# Side-chain replacements in a nanobody against Chlamydia 5-formyltetrahydrofolate cyclo-ligase

The target was 5-formyltetrahydrofolate cyclo-ligase from Chlamydia.

Target sequence: MTDPKIEKSALRKLFISIRRDLSEERKHEASSAVASFVRSFSKESVVLSFVSFNHEIDMQEANRILIQKCTLALPKIDQENLYPVLIPSIDDLISVVHPKDPFSKQTPISSDKITHVLVPGLAFDQQGYRLGYGHGFYDRWLAQHPYPSIRTIGIGYCEQKIDRLPQESHDIPLSQIYLC

Starting nanobody, numbered sequentially along the chain: EVQLVESGGGVVQPGGSLRLSCAASGFTFSTFIMYWYRQAAGIERELIASINGAGITYYVKSVKGRFTISRDNSENTMYLQMNSLRAEDTGLYYCAKQIIRFFFPGEPPQEPKYYWGQGTLVTVSS

Modelled complex:
């Protein structure tokens, strides 16, 4: 039996390389697909999205659509915790300069108001598990906010699919996984 | 194959107690969020409680303080302790596990699906 932490570390290196080496055409296709997908949300949706980091799918267009169509929140990372912050206007979205601290005039939003969480990752398996960067922000946030009304949707490239990830007792499966 | 088997239902007077069990097989029980739902006649199934692999719980307002969800990961079993039962608690109680689904560009948005047990009936009558 292989230690899940060691196996995860090896998989992170592999999937960082896979994602980095995707062609610009694939990256553009994926960002366009996510932008099209988010048009399906209703105006009553409250969506915790993300600001793309490194070679994650580019969420710029999707976030512009979300803020115009529904309520957009972005994660603020404060040491070990993720806090959703409301992004009230397109001008505020444009002023976001840091993926982990998206807005200086932050308006916290109660987690029980969130209807959807768009979750980045390095890999996604057929059991709904996600391989993250090893910091556990999303897993801890989901564990602390186990509201069944929240739809958790992994967002990734088709190339990030894997049959089975090593699992640890704290891992939280996502509701759905959108692969572009 | 995923299987969920509920037990422990019965007839009880208002104010009474019941303990439901859900025996699970066919998946890595200890890592999944597990749910209790109930269905009264003529009403859609409603979530009442959930518990994740770490033991963190959620309860809807109508049962909070009266019901306690728990799990024994070594026996692949989830429990629902129901105290201070009321007539409106009458219904068919289901344990559930969500079916995780990939979806791709060009596919219509899809509703989440669940594996369900057959349910265990709880009747609260005076």
């Amino acid at each position: 039996m292989t230690d899940p932490k060691i196996e995860k570390s090896a998989l992170r290196k592999l999937f960082i390389s896979i994602r980095r080496d995707l062609s610009e055409e694939r990256k553009h296709e994926a960002s366009s697909a996510v932008a099209s997908f988010v048009r399906s949300f209703s105006k009553e949706s409250v969506v915790l999205s993300f600001v793309s980091f490194n070679h994650e799918i580019d969420m710029q267009e999707a976030n512009r659509i979300l803020i115009q169509k529904c309520t957009l929140a972005l994660p603020k990372i404060d040491q070990e915790n993720l806090y959703p912050v409301l992004i009230p206007s397109i001008d505020d979205l444009i002023s976001v300069v840091h993926p982990k601290d998206p807005f200086s005039k932050q308006t916290p939003i109660s987690s029980d108001k969130i209807t959807h969480v768009l979750v980045p990752g390095l890999a996604f398996d057929q059991q709904g598990y996600r391989l993250g960067y090893g910091h556990g922000f999303y897993d801890r946030w989901l564990a602390q906010h186990p509201y069944p009304s929240i739809r958790t949707i992994g967002i990734g490239y088709c190339e990030q699919k894997i049959d089975r990830l090593p699992q640890e007792s704290h891992d939280i499966p996502l509701s759905q996984i959108y692969l572009c | 194959e995923v299987q969920l088997v509920e037990s422990g239902g019965g007839v009880v007077q208002p104010g009474g107690s019941l303990r439901l069990s859900c025996a699970a097989s066919g998946f890595t029980f200890s890592t999944f969020i597990m749910y209790w739902y109930r269905q009264a006649a003529g009403i859609e199934r409603e979530l009442i409680a959930s518990i994740n692999g770490a033991g963190i719980t959620y309860y809807v307002k109508s049962v909070k303080g009266r019901f306690t969800i728990s799990r024994d990961n070594s026996e692949n079993t989830m429990y629902l302790q129901m105290n201070s039962l009321r007539a409106e608690d009458t219904g068919l109680y289901y344990c559930a596990k969500q079916i995780i689904r990939f979806f791709f560009p060009g596919e219509p948005p899809q509703e989440p699906k669940y594996y369900w047990g057959q349910g265990t009936l709880v009747t609260v009558s005076s």

All structures and binding outcomes described here were computed, not measured.

## Step 1: G53R/Y58P

In this model, G53R/Y58P appeared to leave the nanobody worse at binding, so the starting design remained the current lead. In its CDR2, G53 had no stable partner, while Y58 rested against target Y147 and P148. The variant could not be placed reliably, so loss of that ring contact was only a possible cause.

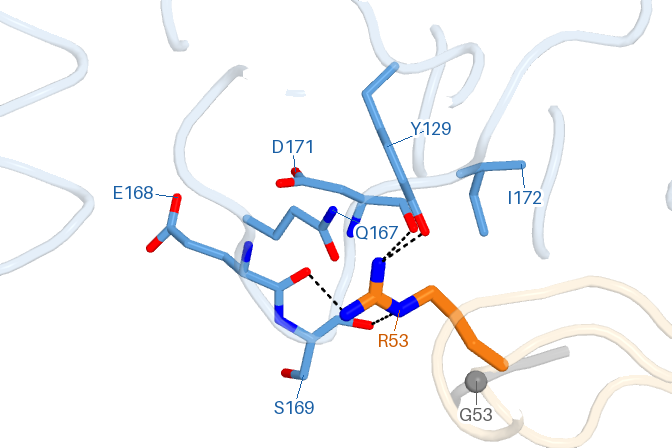
G53R, with the old side chain gray, the new one orange, and target residues including Y129, S169 and D171 blue. Dashes in these pictures mark polar contacts in a single prediction; only those that persist from model to model count as bonds in the text.

## Step 2: T28N/Y35I/I100V/F104N

The T28N/Y35I/I100V/F104N variant was expected to bind about as well as the current lead and was not kept. In CDR1, N28 gained hydrogen bonds to target Y129 and Q167. However, binder I35 only grazed target P148, and in CDR3, V100 lost target S175 and N104 lost target L179. Gains and losses may have cancelled.

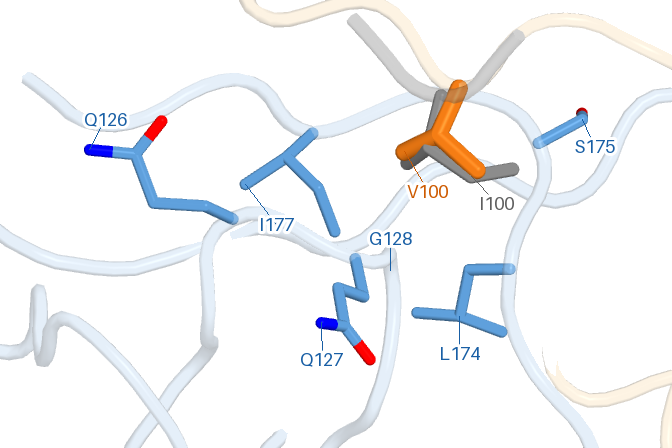
I100V beside target Q127, G128, S175 and I177.

## Step 3: F32R/N52D/Q98D/R101H

When F32R/N52D/Q98D/R101H was compared with the current lead, its predicted binding was worse. Binder F32 had lain against target Y129 and P173, and binder Q98 against target S175. The replacements altered charge in all three CDRs, but without a dependable model of the complex, the cause stayed unresolved.

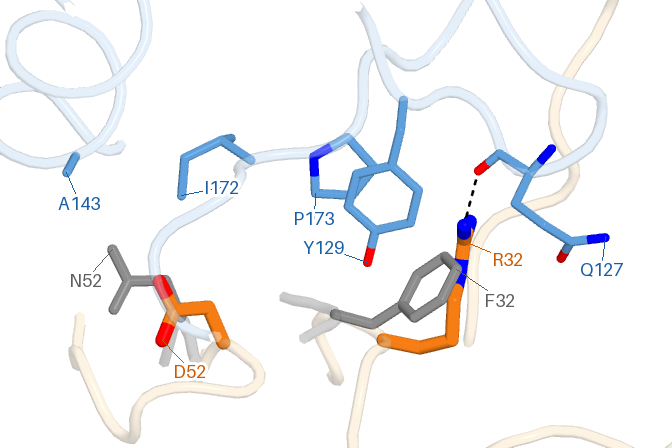
F32R and N52D near target Y129, A143, I172 and P173.

## Step 4: F32Y/Y58R/F102M

For F32Y/Y58R/F102M, the computed binding verdict was neutral, and the current lead stayed. Binder Y32 kept target P173 but lost Y129, while binder R58 exchanged target P148 for P146 and a hydrogen bond to the Q144 backbone. In CDR3, M102 retained the ring's partners except target F124, suggesting that a flexible hydrophobic chain could substitute there.

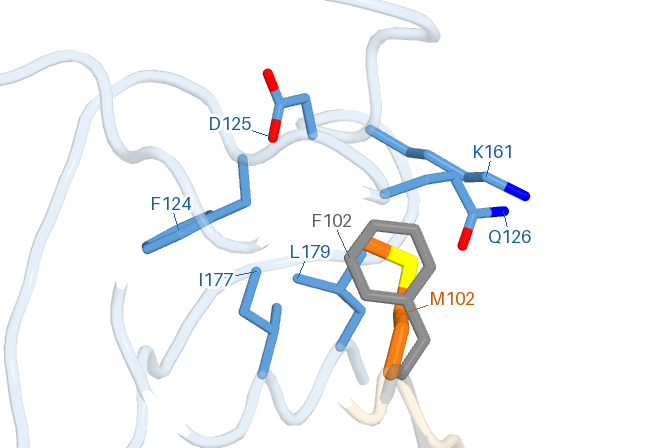
F102M among target F124, Q126, K161, I177 and L179.

## Step 5: T31R/G53Q/P105I

T31R/G53Q/P105I left the binder far worse at binding in the model. In CDR1, T31 had hydrogen-bonded to target Y129 and Q167, and in CDR3, P105 had met target A33, Y178 and C180. Disturbing either site could have been costly, but the variant's position was too uncertain to tell.

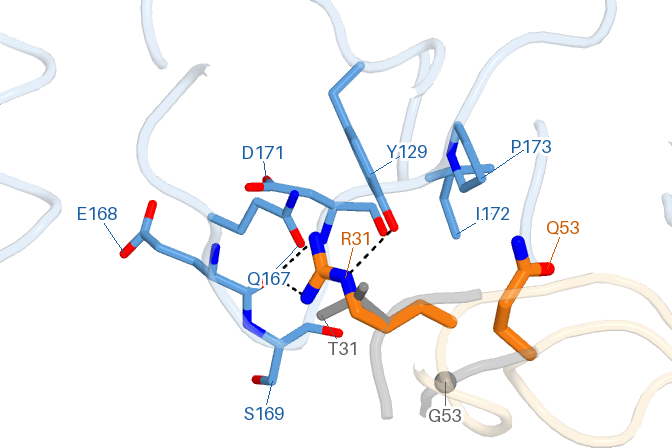
T31R and G53Q near target Y129, Q167, S169 and D171.

## Step 6: F103L

The F103L variant was predicted to bind more tightly and became the current lead. This CDR3 residue gave up side-chain contact with target I153 and I177, but kept target F37, Q176 and Y178 and its backbone hydrogen bonds to I177 and L179. Binder R101 added a backbone bond to target S175, and binder P109 reached target F37 and F41. The smaller leucine perhaps let the loop settle better along the target strand.

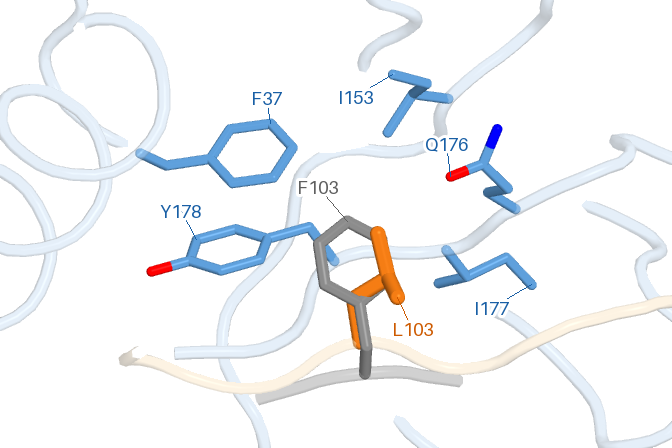
F103L among target F37, I153, Q176, I177 and Y178.

## Step 7: I56W/F102Q

Set against the current lead, I56W/F102Q was judged worse in modelled binding. In CDR2, W56 lost isoleucine's contact with target A143. Binder Q102 hydrogen-bonded to target K161 but surrendered the ring's broad packing, and binder L103 lost its backbone bond to target L179. A polar group probably suited this partly hydrophobic site poorly, though W56 may have contributed.

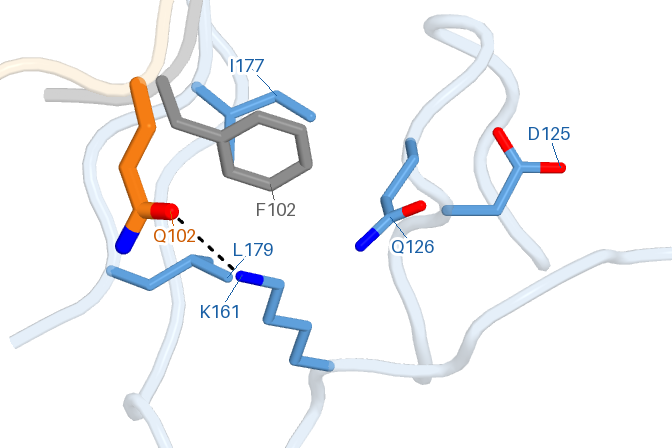
F102Q beside target Q126, K161, I177 and L179.

## Step 8: G53N/I100V

For G53N/I100V, the predicted effect on binding was favorable, and both replacements were carried forward. Glycine had only brushed target S169, whereas the amide of binder N53 hydrogen-bonded to the backbone of target S169 and D171. Binder V100 kept target Q127 and G128 and added I177. Either replacement could have helped, since neither was tried alone.

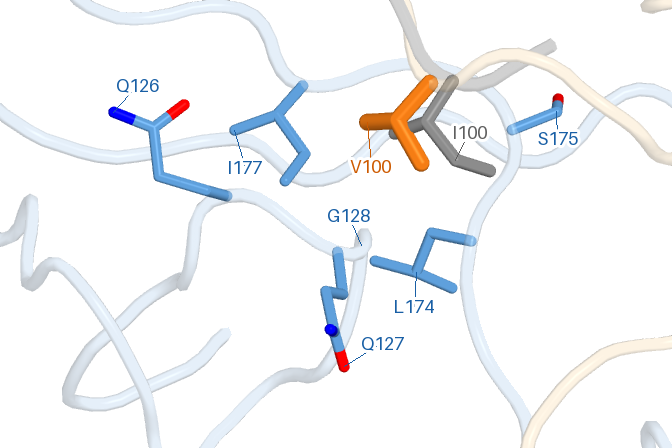
I100V near target Q127, G128, L174 and I177.

## Step 9: F32Y/Y58R/L103I

In the model, F32Y/Y58R/L103I appeared to weaken binding. Binder Y32 gained a hydrogen bond to the target Q127 backbone, while binder R58 lost target P148 and binder R101 lost target Q176. Binder I103 kept all of leucine's partners despite branching closer to the backbone, so the contacts gave no clear explanation.

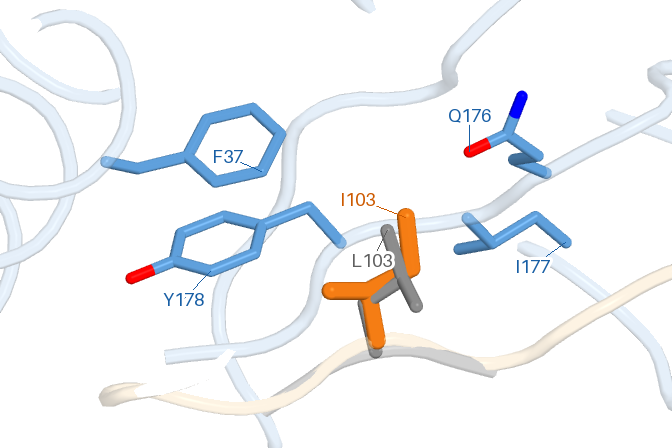
L103I beside target F37, Q176, I177 and Y178.

## Step 10: T31F/L103W

The T31F/L103W variant was expected to bind far less tightly than the current lead. Lacking a hydroxyl, binder F31 lost the hydrogen bond to target Q167. Binder W103 kept its backbone bonds but lost target Q176, and binder N53 lost its bond to target S169. Extra bulk at either position may have shifted the neighboring loops.

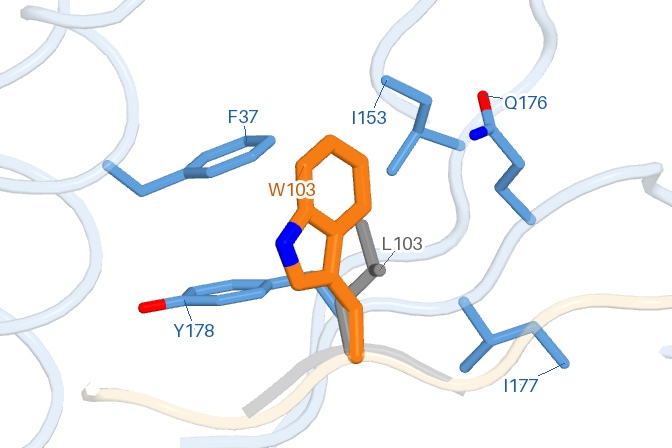
L103W among target F37, I153, Q176 and Y178.

## Step 11: F32T/S50F/N52L

F32T/S50F/N52L was judged better in computed binding and became the current lead. In CDR2, marginal contacts gave way to hydrophobic packing: F50 lay along target P146, Y147 and P148, and binder L52 met target P146 and I172. Covering this nonpolar patch plausibly outweighed the loss of target Q127 by binder T32.

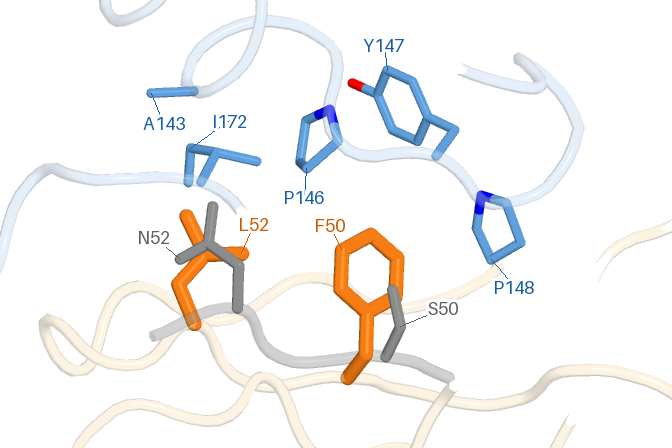
N52L and S50F near target P146, Y147, P148 and I172.

## Step 12: T32Y/L52N/N53S/P109V

For T32Y/L52N/N53S/P109V, the predicted binding verdict was strongly unfavorable. Binder N52 and S53 had no lasting partners, forfeiting the packing with target P146 and I172 and the bond to D171. Binder Y32 made only faint contact. In CDR3, V109 added packing and a backbone hydrogen bond with target S40, which apparently did not compensate.

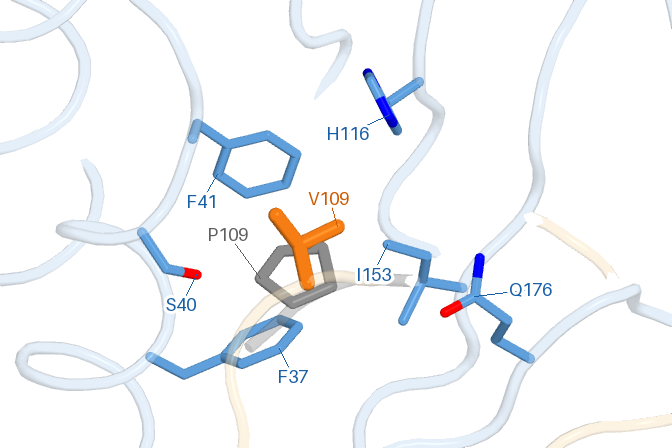
P109V beside target F37, S40 and F41.

## Step 13: F104V

F104V alone appeared to leave the modelled binder worse at binding. The CDR3 phenylalanine had leaned on target L179, which valine scarcely reached. Binder F102 also lost that residue, and binder L103 lost its backbone bond to it. A large side chain at 104 therefore seemed to hold its neighbors against the strand.

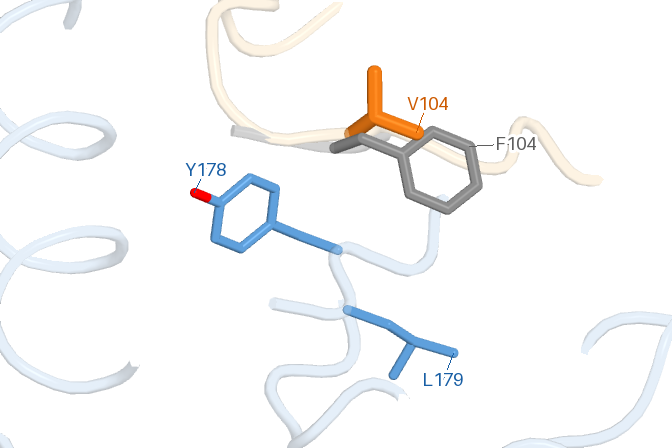
F104V beside target Y178 and L179.

## Step 14: T31F/N53D/R101K

The T31F/N53D/R101K variant was predicted to bind much less tightly than the current lead. Binder F31 lost the hydrogen bonds to target Y129 and Q167. Binder D53 lost the bond to the target D171 backbone, perhaps because aspartate lacks asparagine's donor group and brings negative charge to an acidic loop. Binder K101 preserved the backbone pairing but lost target Q176.

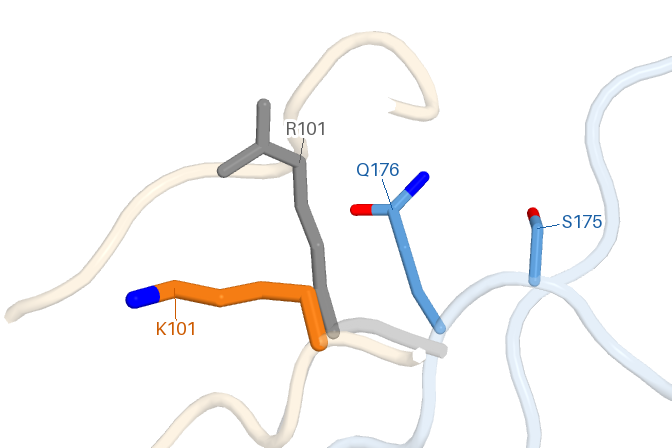
R101K beside target S175 and Q176.

## Step 15: I33A/Y35W/L52I/V100A

Compared with the current lead, I33A/Y35W/L52I/V100A was judged far worse in predicted binding. In CDR1, A33 lost target I172 and W35 lost target P148. Binder I52 no longer met target P146, and binder A100 kept only target Q127. The alanines were probably too short, although packing thinned across all three loops.

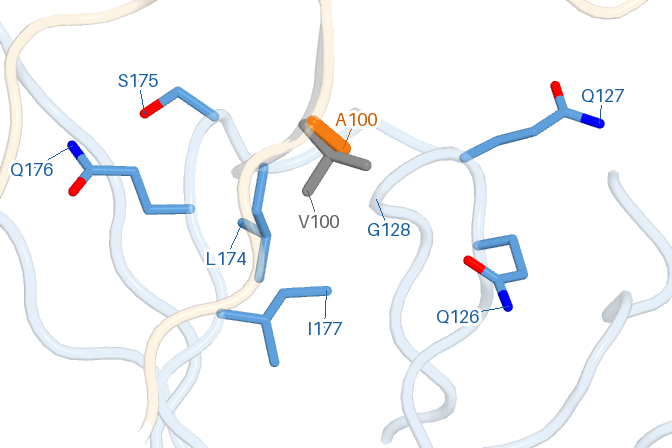
V100A among target Q127, G128, Q176 and I177.

## Step 16: Y35T/Q98I

For Y35T/Q98I, the computed binding verdict was strongly unfavorable. In CDR3, I98 gained packing with target I150 and S175, but binder T35 lost target P148, and binder T31, L52 and V100 all shed contacts. The local gain seemed to come at the expense of the wider fit.

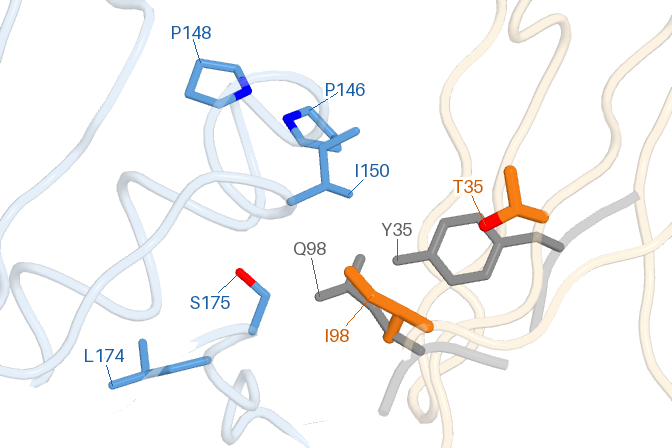
Q98I and Y35T near target P148, I150 and S175.

## Step 17: T28P/L52N/F102I/F104Y

In this model, T28P/L52N/F102I/F104Y appeared to reduce binding. Binder Y104 added a hydrogen bond to target K161, but the shorter binder I102 lost target Q126 and K161. Binder N52 only skimmed the surface that leucine had covered, and binder P28 stayed peripheral. The lost packing may have outweighed the new bond.

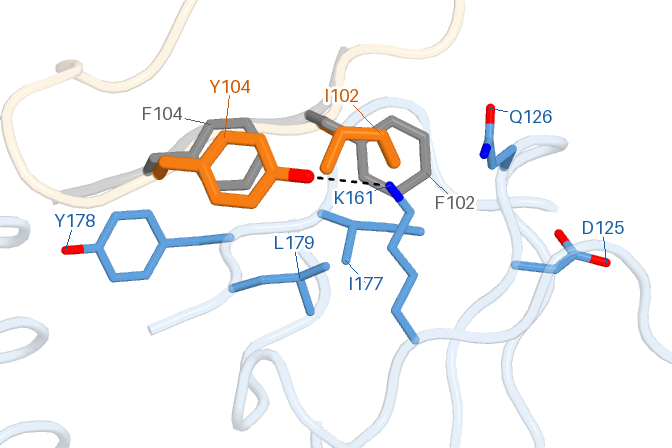
F102I and F104Y near target Q126, K161, I177 and L179.

## Step 18: T32N/F50I/L52N/F104Y

The T32N/F50I/L52N/F104Y variant was expected to bind more tightly and became the current lead. Binder N32 hydrogen-bonded to target Y129, binder N52 to the target A143 backbone, and binder Y104 to target K161 while still covering L179. Binder I50 retained only target P148. L52N and F104Y had also appeared in losing combinations, so their value may have depended on their neighbors, such as the F102 retained here.

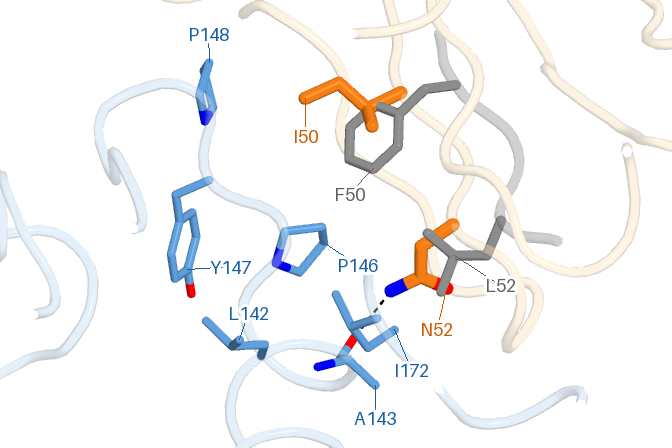
F50I and L52N near target A143, P146, P148 and I172.

## The best design and what the target favored

The step 18 design was the best overall, with predicted binding far better than the start. It carried F32N/S50I/G53N/I100V/F103L/F104Y, with position 52 back at asparagine.

Final sequence: EVQLVESGGGVVQPGGSLRLSCAASGFTFSTNIMYWYRQAAGIERELIAIINNAGITYYVKSVKGRFTISRDNSENTMYLQMNSLRAEDTGLYYCAKQIVRFLYPGEPPQEPKYYWGQGTLVTVSS

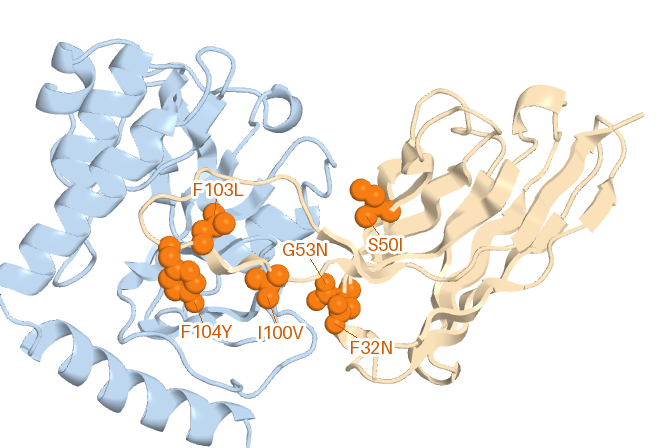
The final complex, with the target pale blue, the binder pale orange and side chains that differ from the start as orange spheres.

The predictions favored a CDR3 whose backbone, at R101 and L103, paired with the target strand at S175, I177 and L179. Around that pairing, the preferred binder had valine at 100, phenylalanine or possibly methionine at 102, leucine at 103 and an aromatic ring at 104. Only positions 103 and 104 were tested by single replacements, so the other preferences were less certain.

In the other binder loops, the predictions favored small polar side chains: T31 and N32 facing target Y129, and N52 and N53 bonding to target backbone at A143, S169 and D171. Hydrophobic or aromatic residues at binder 47, 50, 56 and 58 covered the target's P146 to P148 loop.

The computed results argued against valine at binder 104 and, from combined replacements, against bulk at 31, serine or aspartate at 53, alanine at 33 or 100, glutamine or isoleucine at 102, and tryptophan at 103. A new contact was seldom enough when neighboring residues lost their hold on the target.